Engineer: The target is a GCN5-related N-acetyltransferase from Chloroflexota, and the binder is a nanobody. The site sets an awkward chemical problem: greasy helix surface lies close to a cluster of acidic side chains, so a binder has to bury oily groups and satisfy negative charges at once. These are the starting sequences, and I count residues straight along each chain, not by an antibody scheme.

Target: MTIVVVQTRPEHIPQLVIHQQVCFPHLHPDDHFDAENFANHLRLFPEGQHVALDGDRVVGQSSTFRISGEKVFHHHTFEEIVDHGNFGNHDPAGEWLYGADMSVHPDYRGRGISRMLYDARKALIRRLGLKGMVAGGMLPGYAAYRDQMTVEEYVDAVVAGRLTDPTLTPQLRNGFTVRGIIYNHIRDSNMPHAALIVWEP

Starting nanobody: QVQLVESGGGLVQPGGSLRLSCAASGFTFSKYSMNWYRQVPGQGLEWVTSILSDGEAFYADSVKGRFTVSRDNPKSTVSLQMNSLKPEDTGVYYCMAKRILSPDARHWGQGTQVTVSS

Folding the sequences together gives this model.
């Protein structure tokens, strides 16, 4: 079984819509990227969109756009920065790559696919001469600690290796560093905050 | 004021055909992507097909080649022609309209039942 990462093509869109439902089964369809979102990403920034394939099967995906440091390092919510999945903030002159989404099919996890997708982003960053990539790293493990510590203390503990987080720990292993907290990044009373994560070549 | 009304559901034998229709009102239909989802018993909503405002259509692999989506912008309708129906196509079919620039511009119909059974 050979997994390859390639640039997303229009024929991958039907599988990407299903991939959203498979990867985020607890979310309503209103909260998934849909066919029009993916089509628009390919119109705006085709070279920034990648899929991981097992034969013809989409088993992973990565969605990105370019953005200025002034916009990305200023406070934002997820919906603001991704423009409701439209990527309307994409700037062809932007010096940073924003990581809007990355997901791996549940049956294919633990096989290094996310690393392959991050490597494709890193290669793009070098090819375009960008400064690096930025994302709002979600913190699913914080809910268990919210009565014990602040989100800042939790992130510090994960960075130090005293705790692990199912999302942030793999991101650190892929070379990201944490530059701060994006408070209230999503509307979720349980887990509203994200780590501002940055990778530089 | 916004309304999406599905029709055309019913009981059909395996191998049969149905044509669903979704009539829209209360918004500028030509600006929206139109989508069909189905609620399969024991499962969540499953995406079936999308047709974008410019007419480009996408299909789930499970229905590709059997289902055809179309839109009539002057009449504010989207249709789903379902051929070679299988028992696994049984479910409540929902029409959904979405304008990509606004999450508040998502509208769902009430659904129409499709039953494929001998």
């Amino acid at each position: 079984m050979t997994i390859v990462v390639v640039q997303t093509r229009p024929e991958h869109i039907p599988q990407l819509v299903i991939h959203q439902q498979v990867c985020f089964p607890h979310l309503h369809p209103d909260d998934h990227f849909d066919a029009e979102n993916f089509a628009n990403h390919l119109r705006l920034f085709p070279e920034g969109q990648h899929v991981a394939l097992d034969g013809d099967r989409v088993v992973g995906q990565s969605s990105t756009f370019r953005i200025s440091g002034e916009k990305v390092f200023h406070h934002h919510t997820f919906e603001e920065i991704v423009d409701h999945g439209n990527f309307g903030n994409h700037d062809p002159a932007g010096e940073w790559l924003y990581g809007a989404d990355m997901s791996v099919h549940p049956d294919y996890r633990g096989r290094g696919i996310s690393r392959m997708l991050y490597d494709a982003r890193k290669a793009l960053i070098r090819r375009l001469g960008l400064k690096g990539m930025v994302a709002g790293g979600m913190l699913p493990g914080y809910a268990a600690y919210r009565d014990q510590m602040t989100v800042e203390e939790y992130v510090d503990a994960v960075v130090a290796g005293r705790l692990t987080d199912p999302t942030l720990t793999p991101q650190l292993r892929n070379g990201f560093t944490v530059r701060g907290i994006i408070y209230n990044h999503i509307r979720d009373s349980n887990m509203p905050h994200a780590a501002l994560i940055v990778w530089e070549p | 004021q916004v309304q999406l009304v599905e029709s055309g559901g019913g009981l059909v034998q395996p191998g049969g055909s149905l044509r669903l229709s979704c009539a829209a009102s209360g918004f500028t239909f030509s600006k929206y992507s139109m989508n069909w989802y189905r609620q399969v018993p024991g499962q969540g909503l499953e995406w079936v097909t999308s047709i974008l405002s410019d007419g480009e259509a996408f299909y789930a692999d499970s229905v590709k080649g059997r289902f055809t989506v179309s839109r009539d912008n002057p009449k504010s309708t989207v249709s789903l022609q379902m051929n070679s129906l299988k028992p696994e196509d049984t479910g409540v079919y929902y029409c959904m309209a979405k304008r990509i620039l606004s999450p508040d511009a998502r509208h769902w119909g009430q659904g129409t039942q499709v039953t494929v059974s001998s």

How does this nanobody meet the site?

Analyst: In this document, claims about binding are inferences from computation, not observations, and the structures are modelled too. Whether any candidate really binds is unknown. In the starting model, the binder's framework residues Y37, L45, W47 and W108 cover a greasy stretch including the target's P14, V17, I18 and P29. In CDR2, F58 rests on the target's I13, P14 and A35, while L52 lies against E36. S33 in CDR1 hydrogen-bonds to E36. CDR3 handles much of the charge: K98 forms a salt bridge with D34, and R106 reaches D30.

Engineer: Take S102N/D104A first, two swaps in CDR3. How does the candidate compare with the starting design?

Analyst: It ranks better and becomes the current lead. Neither position has a steady target contact before or after the swaps. The change appears nearby, where the binder's R106 gains a salt bridge with the target's D30. D104A removes a negative charge from a loop that faces acidic residues, which may help, but the two swaps come together and the credit can't be divided.

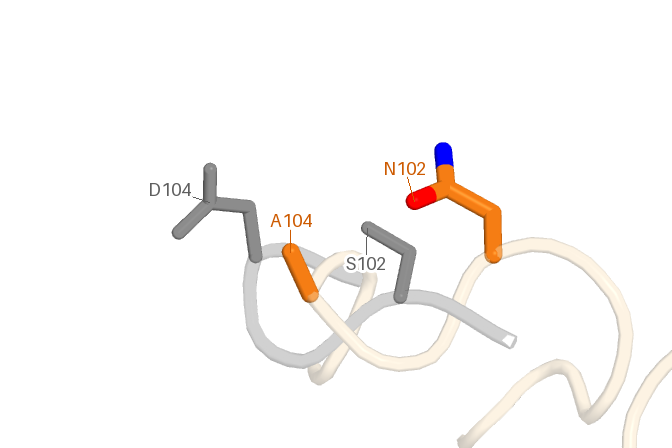
Close-up of S102N/D104A, with the old side chains in gray and the new ones in orange; target residues would be blue, but none is close enough to be drawn. These views use one predicted model apiece and draw its polar contacts as dashes; the description keeps to bonds found in a majority of the models.

Engineer: Next is S50Y/I100N, which puts a larger aromatic residue in CDR2 and a polar one in CDR3.

Analyst: This candidate ranks far worse, so the lead stays. In the lead, S50 makes only slight contact with the target's A35. I100 rests against E36, N40 and N86, and its backbone hydrogen-bonds to N86. With both swaps, the model doesn't settle on a trustworthy binding mode, so the new contacts can't be read. Tyrosine is much bulkier than serine, and asparagine gives up isoleucine's greasy surface. Either could plausibly hurt, and the pair doesn't say which does.

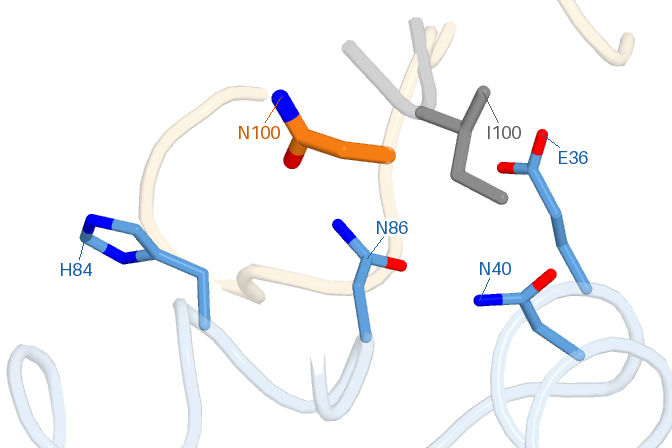
Close-up of I100N, laid onto the earlier design's pose, with the target's E36, N40, H84 and N86.

Engineer: What about F58L/R106S? One swap is in CDR2, the other in CDR3.

Analyst: In silico it underperforms the current lead by a wide margin. F58 starts out against the target's I13, P14 and A35. R106 has a salt bridge with D30, and its side chain also hydrogen-bonds to the backbone of P29 and D30. The candidate has no reliable modelled pose. Serine has no charge to offer D30, and leucine lacks phenylalanine's aromatic ring, so both losses are plausible causes, still tangled together.

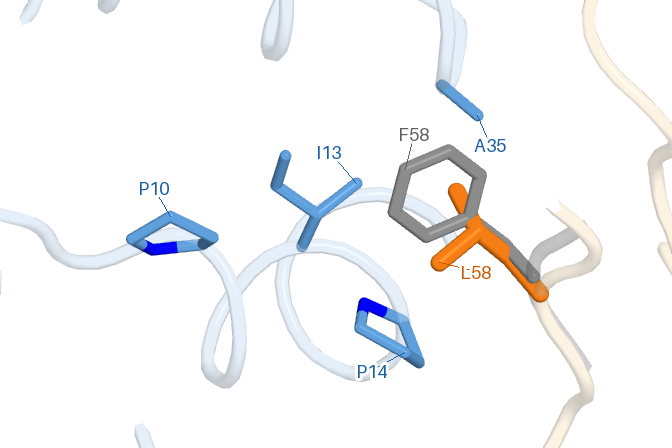
Close-up of F58L, with the target's P10, I13, P14 and A35.

Engineer: Then L52I/M96E, again one swap in CDR2 and one in CDR3.

Analyst: Binding is predicted to be strongly impaired, and the lead is unchanged. L52 lies against the target's E36, and M96 only grazes D34. No dependable pose emerges for the pair. M96E brings a negative charge towards an acidic residue, where repulsion is a reasonable suspicion. L52I keeps the side chain greasy but changes its shape, and this candidate can't show how much that matters.

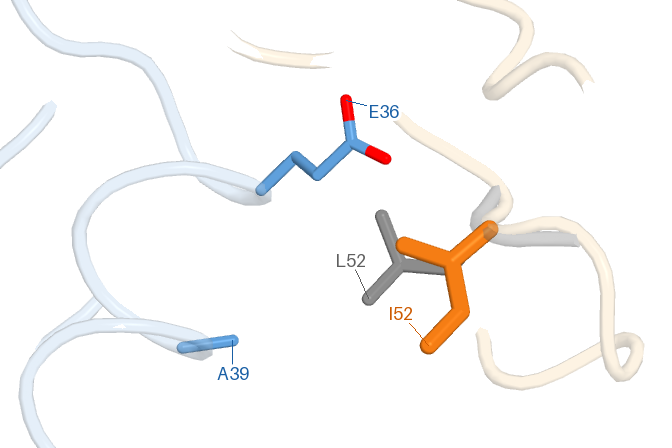
Close-up of L52I, laid onto the earlier design's pose, with the target's E36 and A39.

Engineer: Now a single swap, I100S, in CDR3. Does a small polar side chain suit that spot?

Analyst: Not against this lead: the candidate ranks worse, though not drastically so. S100 gains a hydrogen bond to the target's E36 and keeps the backbone hydrogen bond to N86, but isoleucine's contact with E36, N40 and N86 goes. Elsewhere, R106 loses its hydrogen bond to the backbone of P29. A likely reading is that the new polar contact doesn't repay the lost greasy surface here.

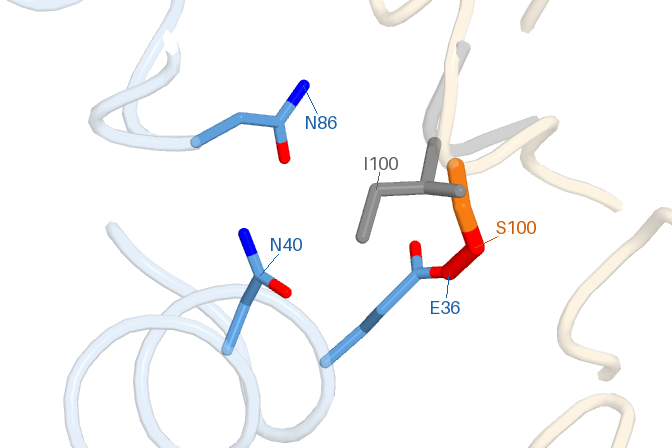
Close-up of I100S, with the target's E36, N40 and N86.

Engineer: K98R comes next. It keeps the positive charge in CDR3, so is it a mild change?

Analyst: Not in the predictions, where it ranks far worse. In the lead, K98 bridges the target's D34 and E36 and hydrogen-bonds to N37. In the candidate the binder takes up a different pose, and R98 hydrogen-bonds to Q21 instead. Arginine is as positive as lysine but bulkier, so the inference is that charge alone isn't enough at this position; the side chain must also fit.

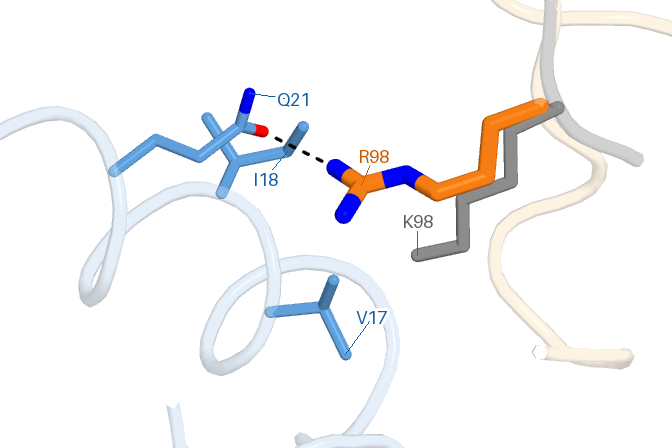
Close-up of K98R, with the old binder laid onto the new pose and the target's V17, I18 and Q21.

Engineer: And K98S, which drops the charge altogether?

Analyst: That swap is also predicted to impair binding severely. S98 has little more than a glancing contact with the target's D34, and the salt bridges with D34 and E36 vanish. R106 picks up a hydrogen bond to N37 but loses its salt bridge with D30, and F58 no longer touches A35. The simplest inference is that a short, neutral side chain leaves the acidic residues without a partner.

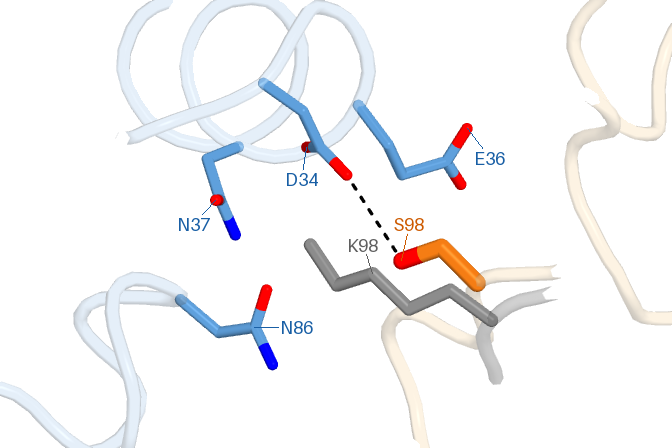
Close-up of K98S, with the target's D34, E36, N37 and N86.

Engineer: Back to CDR2 for L52N. What does an amide do there?

Analyst: The candidate falls far behind the current lead in the ranking. Leucine's contact with the target's E36 can't be compared with anything, because the model offers no pose worth trusting for N52. Asparagine is polar where leucine is greasy, and that loss of oily surface may be part of the problem.

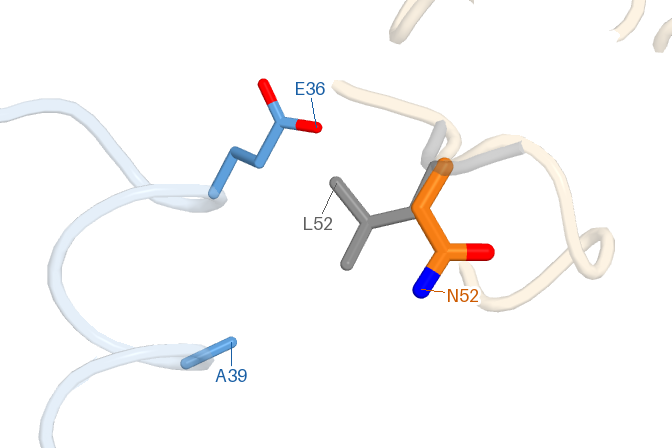
Close-up of L52N, laid onto the earlier design's pose, with the target's E36 and A39.

Engineer: F58L now appears by itself, with R106 left alone. How does it do?

Analyst: It ranks far worse even alone, so this swap is enough to sink the earlier pair; what R106S adds remains unknown. L58 still touches the target's I13 and P14 but no longer reaches A35. Further away, K98 loses its salt bridge with E36 and P103 its contact with H84. Leucine is greasy too, so the inference is that this pocket needs phenylalanine's larger, aromatic surface.

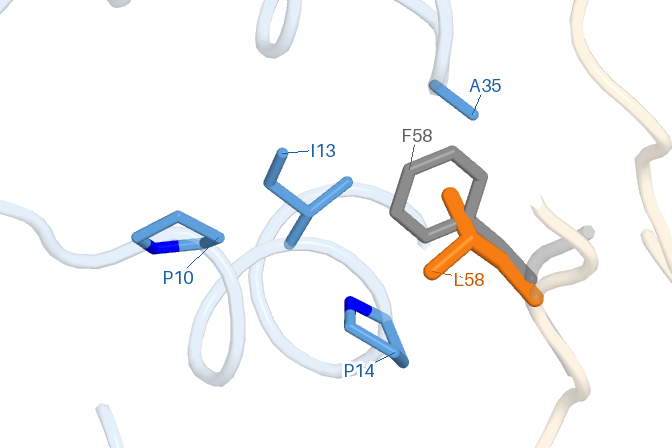
Close-up of F58L as a single swap, with the target's P10, I13, P14 and A35.

Engineer: S33T, in CDR1, adds just one methyl group. Is it tolerated?

Analyst: No, it underperforms badly in silico. T33 keeps the hydrogen bond to the target's E36 and even rests against that residue, while R106 loses its hydrogen bond to the backbone of P29. The direct contacts look no poorer, so they don't explain the size of the drop. Crowding by the extra methyl is possible, but that is only a guess.

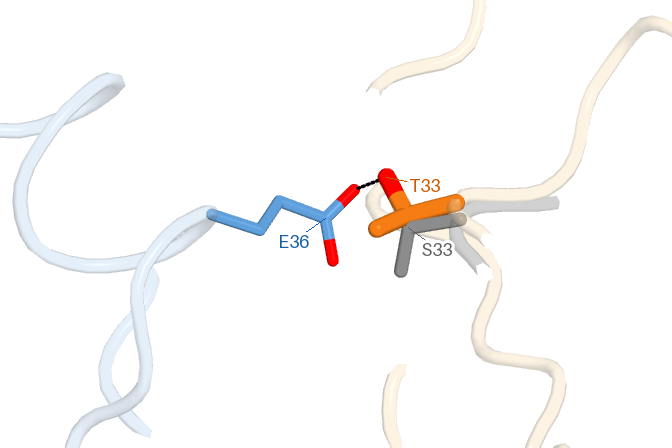
Close-up of S33T, with the target's E36.

Engineer: What of L52I without the M96E swap?

Analyst: On its own it still ranks far worse, so the earlier pair doesn't need M96E to fail. I52 lies against the target's E36 just as leucine does. The recorded losses are elsewhere: K98's salt bridge with E36 and R106's hydrogen bond to the backbone of P29. Since isoleucine is equally greasy, the inference is that leucine's shape matters here as well as its oiliness.

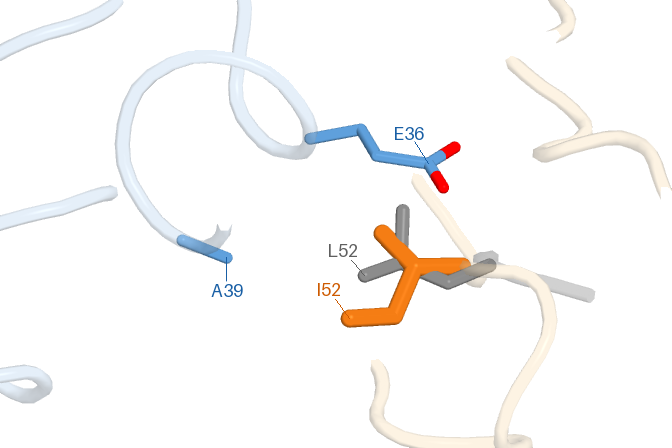
Close-up of L52I as a single swap, with the target's E36 and A39.

Engineer: I100H tries a ring that can also hydrogen-bond. Does it outdo the isoleucine?

Analyst: It is predicted to impair binding by a large margin. Yet H100 hydrogen-bonds to the target's E36, lies against E36 and N86, and keeps the backbone hydrogen bond to N86. Only the contact with N40 is missing. That seems too little to account for such a fall, so the contacts leave this result unexplained.

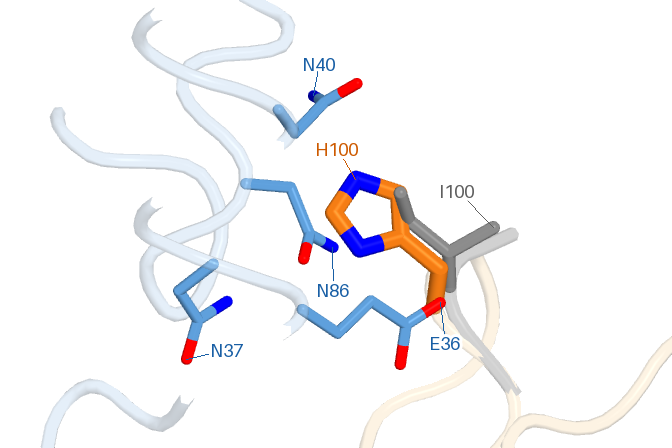
Close-up of I100H, with the target's E36, N37, N40 and N86.

Engineer: K98Y swaps the lysine for a large aromatic side chain. Can it take over?

Analyst: The predictions say no: the candidate ranks far worse and lacks a credible pose. Tyrosine is neutral, so it can't replace the salt bridges that K98 makes with the target's D34 and E36. That agrees with the serine swap, while the arginine swap shows that a positive charge is not sufficient either.

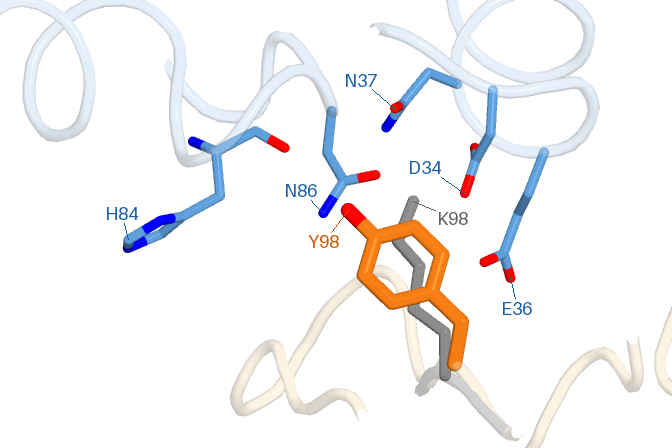
Close-up of K98Y, laid onto the earlier design's pose, with the target's D34, E36, N37, H84 and N86.

Engineer: Right beside it in CDR3 is R99H. What happens there?

Analyst: This candidate outperforms the lead in silico and replaces it, so H99 is carried forward with N102 and A104. Residue 99 has no steady target contact with either side chain. Nearby, P103 now touches the target's N86, while R106 loses its hydrogen bond to the backbone of P29. That is one gain and one loss, so the contacts don't make the reason clear.

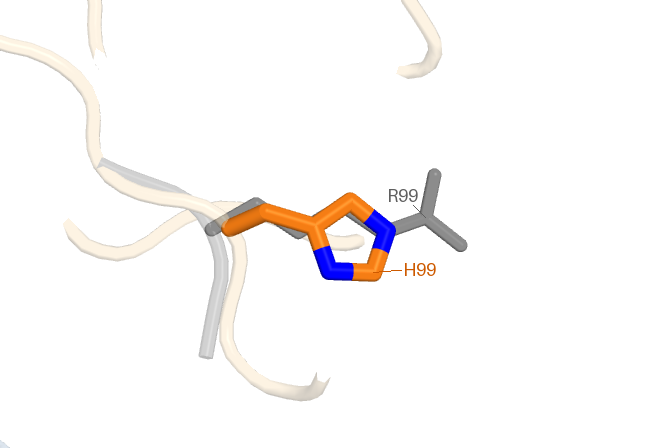
Close-up of R99H, with no target residue close enough to be drawn.

Engineer: With that lead, S50F tests a bulky aromatic residue in CDR2.

Analyst: It ranks far worse. The lead's S50 barely meets the target's A35, and the phenylalanine version has no pose that can be relied on. Replacing a very small side chain with a large ring probably overfills the space. The result also makes S50Y a suspect in the earlier pair, though it doesn't prove the case.

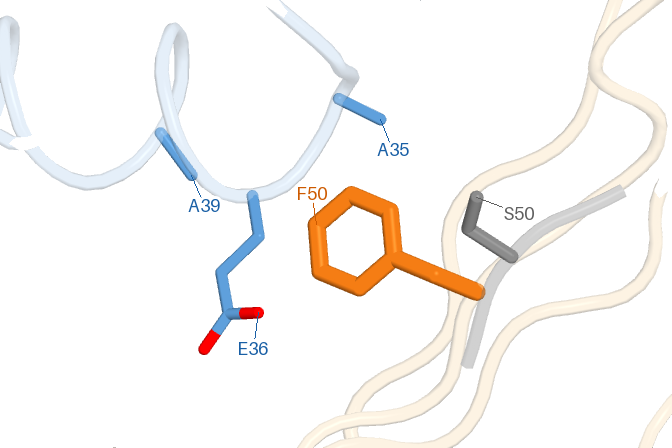
Close-up of S50F, with the target's A35, E36 and A39.

Engineer: Return to position 100 with I100R. Does a positive charge near the acidic residues pay off?

Analyst: It makes no real difference: the candidate ranks level with the current lead, which stays in place. In this lead, I100's only recorded contact is its backbone hydrogen bond to the target's N86. R100 keeps that and rests against E36, but no salt bridge is modelled. Without that pairing, the added charge may bring little benefit.

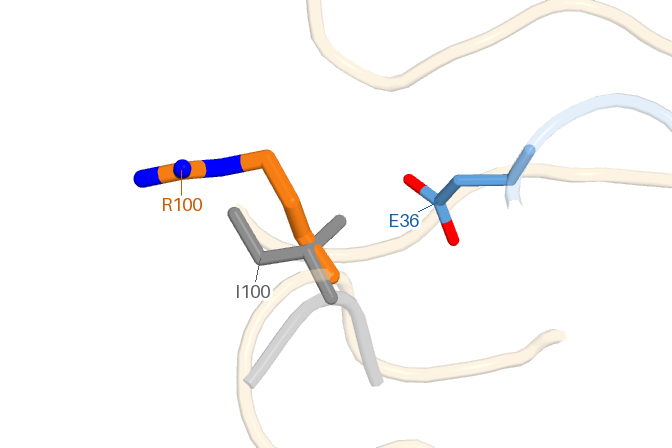
Close-up of I100R, with the target's E36.

Engineer: I100S has been tried before. What does it do now that H99 is in place?

Analyst: This time it ranks better and becomes the current lead. S100 again hydrogen-bonds to the target's E36 and keeps the backbone hydrogen bond to N86. The difference lies in what it replaces: this lead's isoleucine no longer has the side-chain contacts it had before R99H. Serine therefore seems to have less to lose and a polar contact to gain.

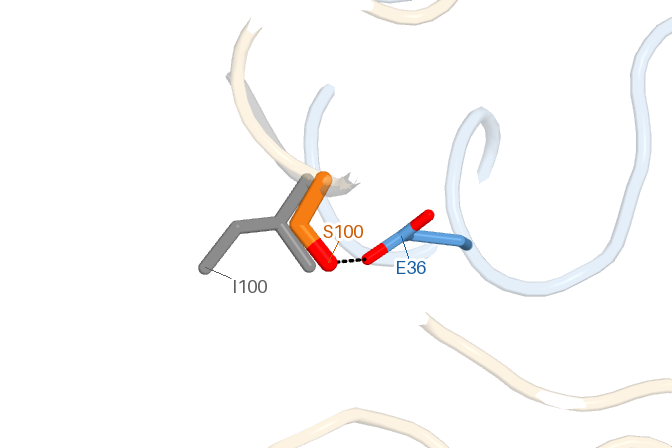
Close-up of I100S in the newer lead, with the target's E36.

Engineer: L52R puts a positive charge directly over E36. Is that an improvement?

Analyst: No, it is predicted to impair binding heavily, and the lead holds. R52 does form a salt bridge with the target's E36 and touches A39. But K98 loses its own salt bridge with E36, gaining a hydrogen bond to N37. The two positive side chains may be competing for one acidic partner, at the cost of leucine's greasy contact.

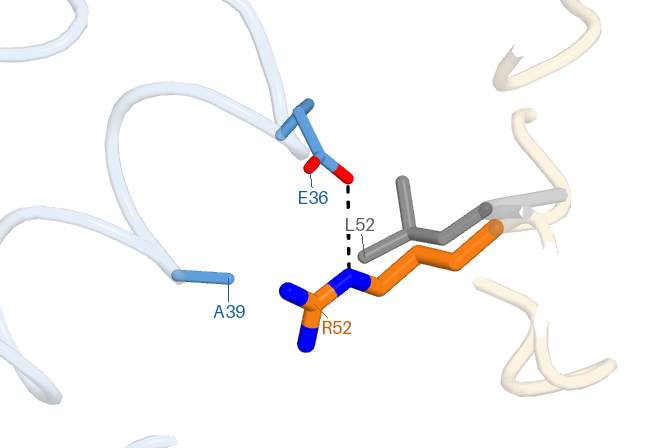
Close-up of L52R, with the target's E36 and A39.

Engineer: Which candidate is best overall, then?

Analyst: The best is the one carrying R99H/I100S/S102N/D104A. It ranks far better than the starting design, and its modelled interface is confident.

Final nanobody: QVQLVESGGGLVQPGGSLRLSCAASGFTFSKYSMNWYRQVPGQGLEWVTSILSDGEAFYADSVKGRFTVSRDNPKSTVSLQMNSLKPEDTGVYYCMAKHSLNPAARHWGQGTQVTVSS

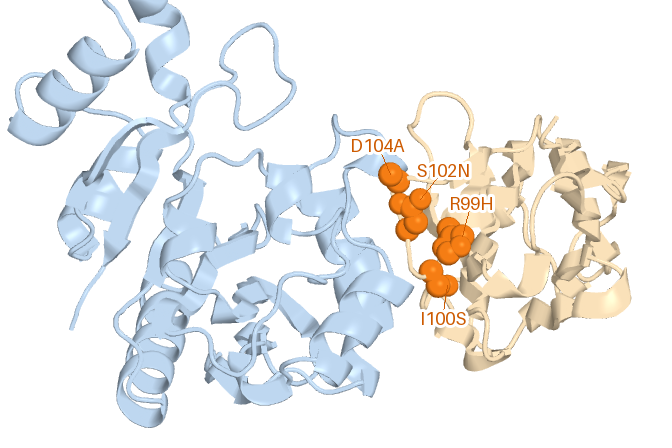
The whole final complex, with the target in pale blue, the binder in pale orange, and the side chains that differ from the start as orange spheres.

Engineer: What does this target want from a binder?

Analyst: The predictions favor a greasy base with well-placed charges around it. For the base, keep phenylalanine at binder position 58, against the target's I13, P14 and A35, and leucine at 52, beside E36. Isoleucine, asparagine and arginine all rank far worse at 52. The framework's Y37, L45, W47 and W108 also cover the greasy surface and nearby residues, but no swap tests them.

For charge, keep lysine at 98, where it pairs with the target's D34 and E36; arginine, serine and tyrosine all fail there in the predictions. R106 pairs with D30 and looks worth keeping, though its only swap comes together with F58L. Serine at 33 serves E36, and even threonine ranks far worse.

Position 100 depends on its surroundings. Serine ranks worse than isoleucine before R99H and better after it, so a small polar residue is favored only in the later setting. Histidine does badly in the earlier one, and arginine adds nothing in the later one.

Residues without direct contacts still matter: R99H helps, as does the S102N/D104A pair, whose shares stay unknown. Avoid a bulky aromatic residue at 50, and don't assume that an extra contact or a conserved charge means better predicted binding.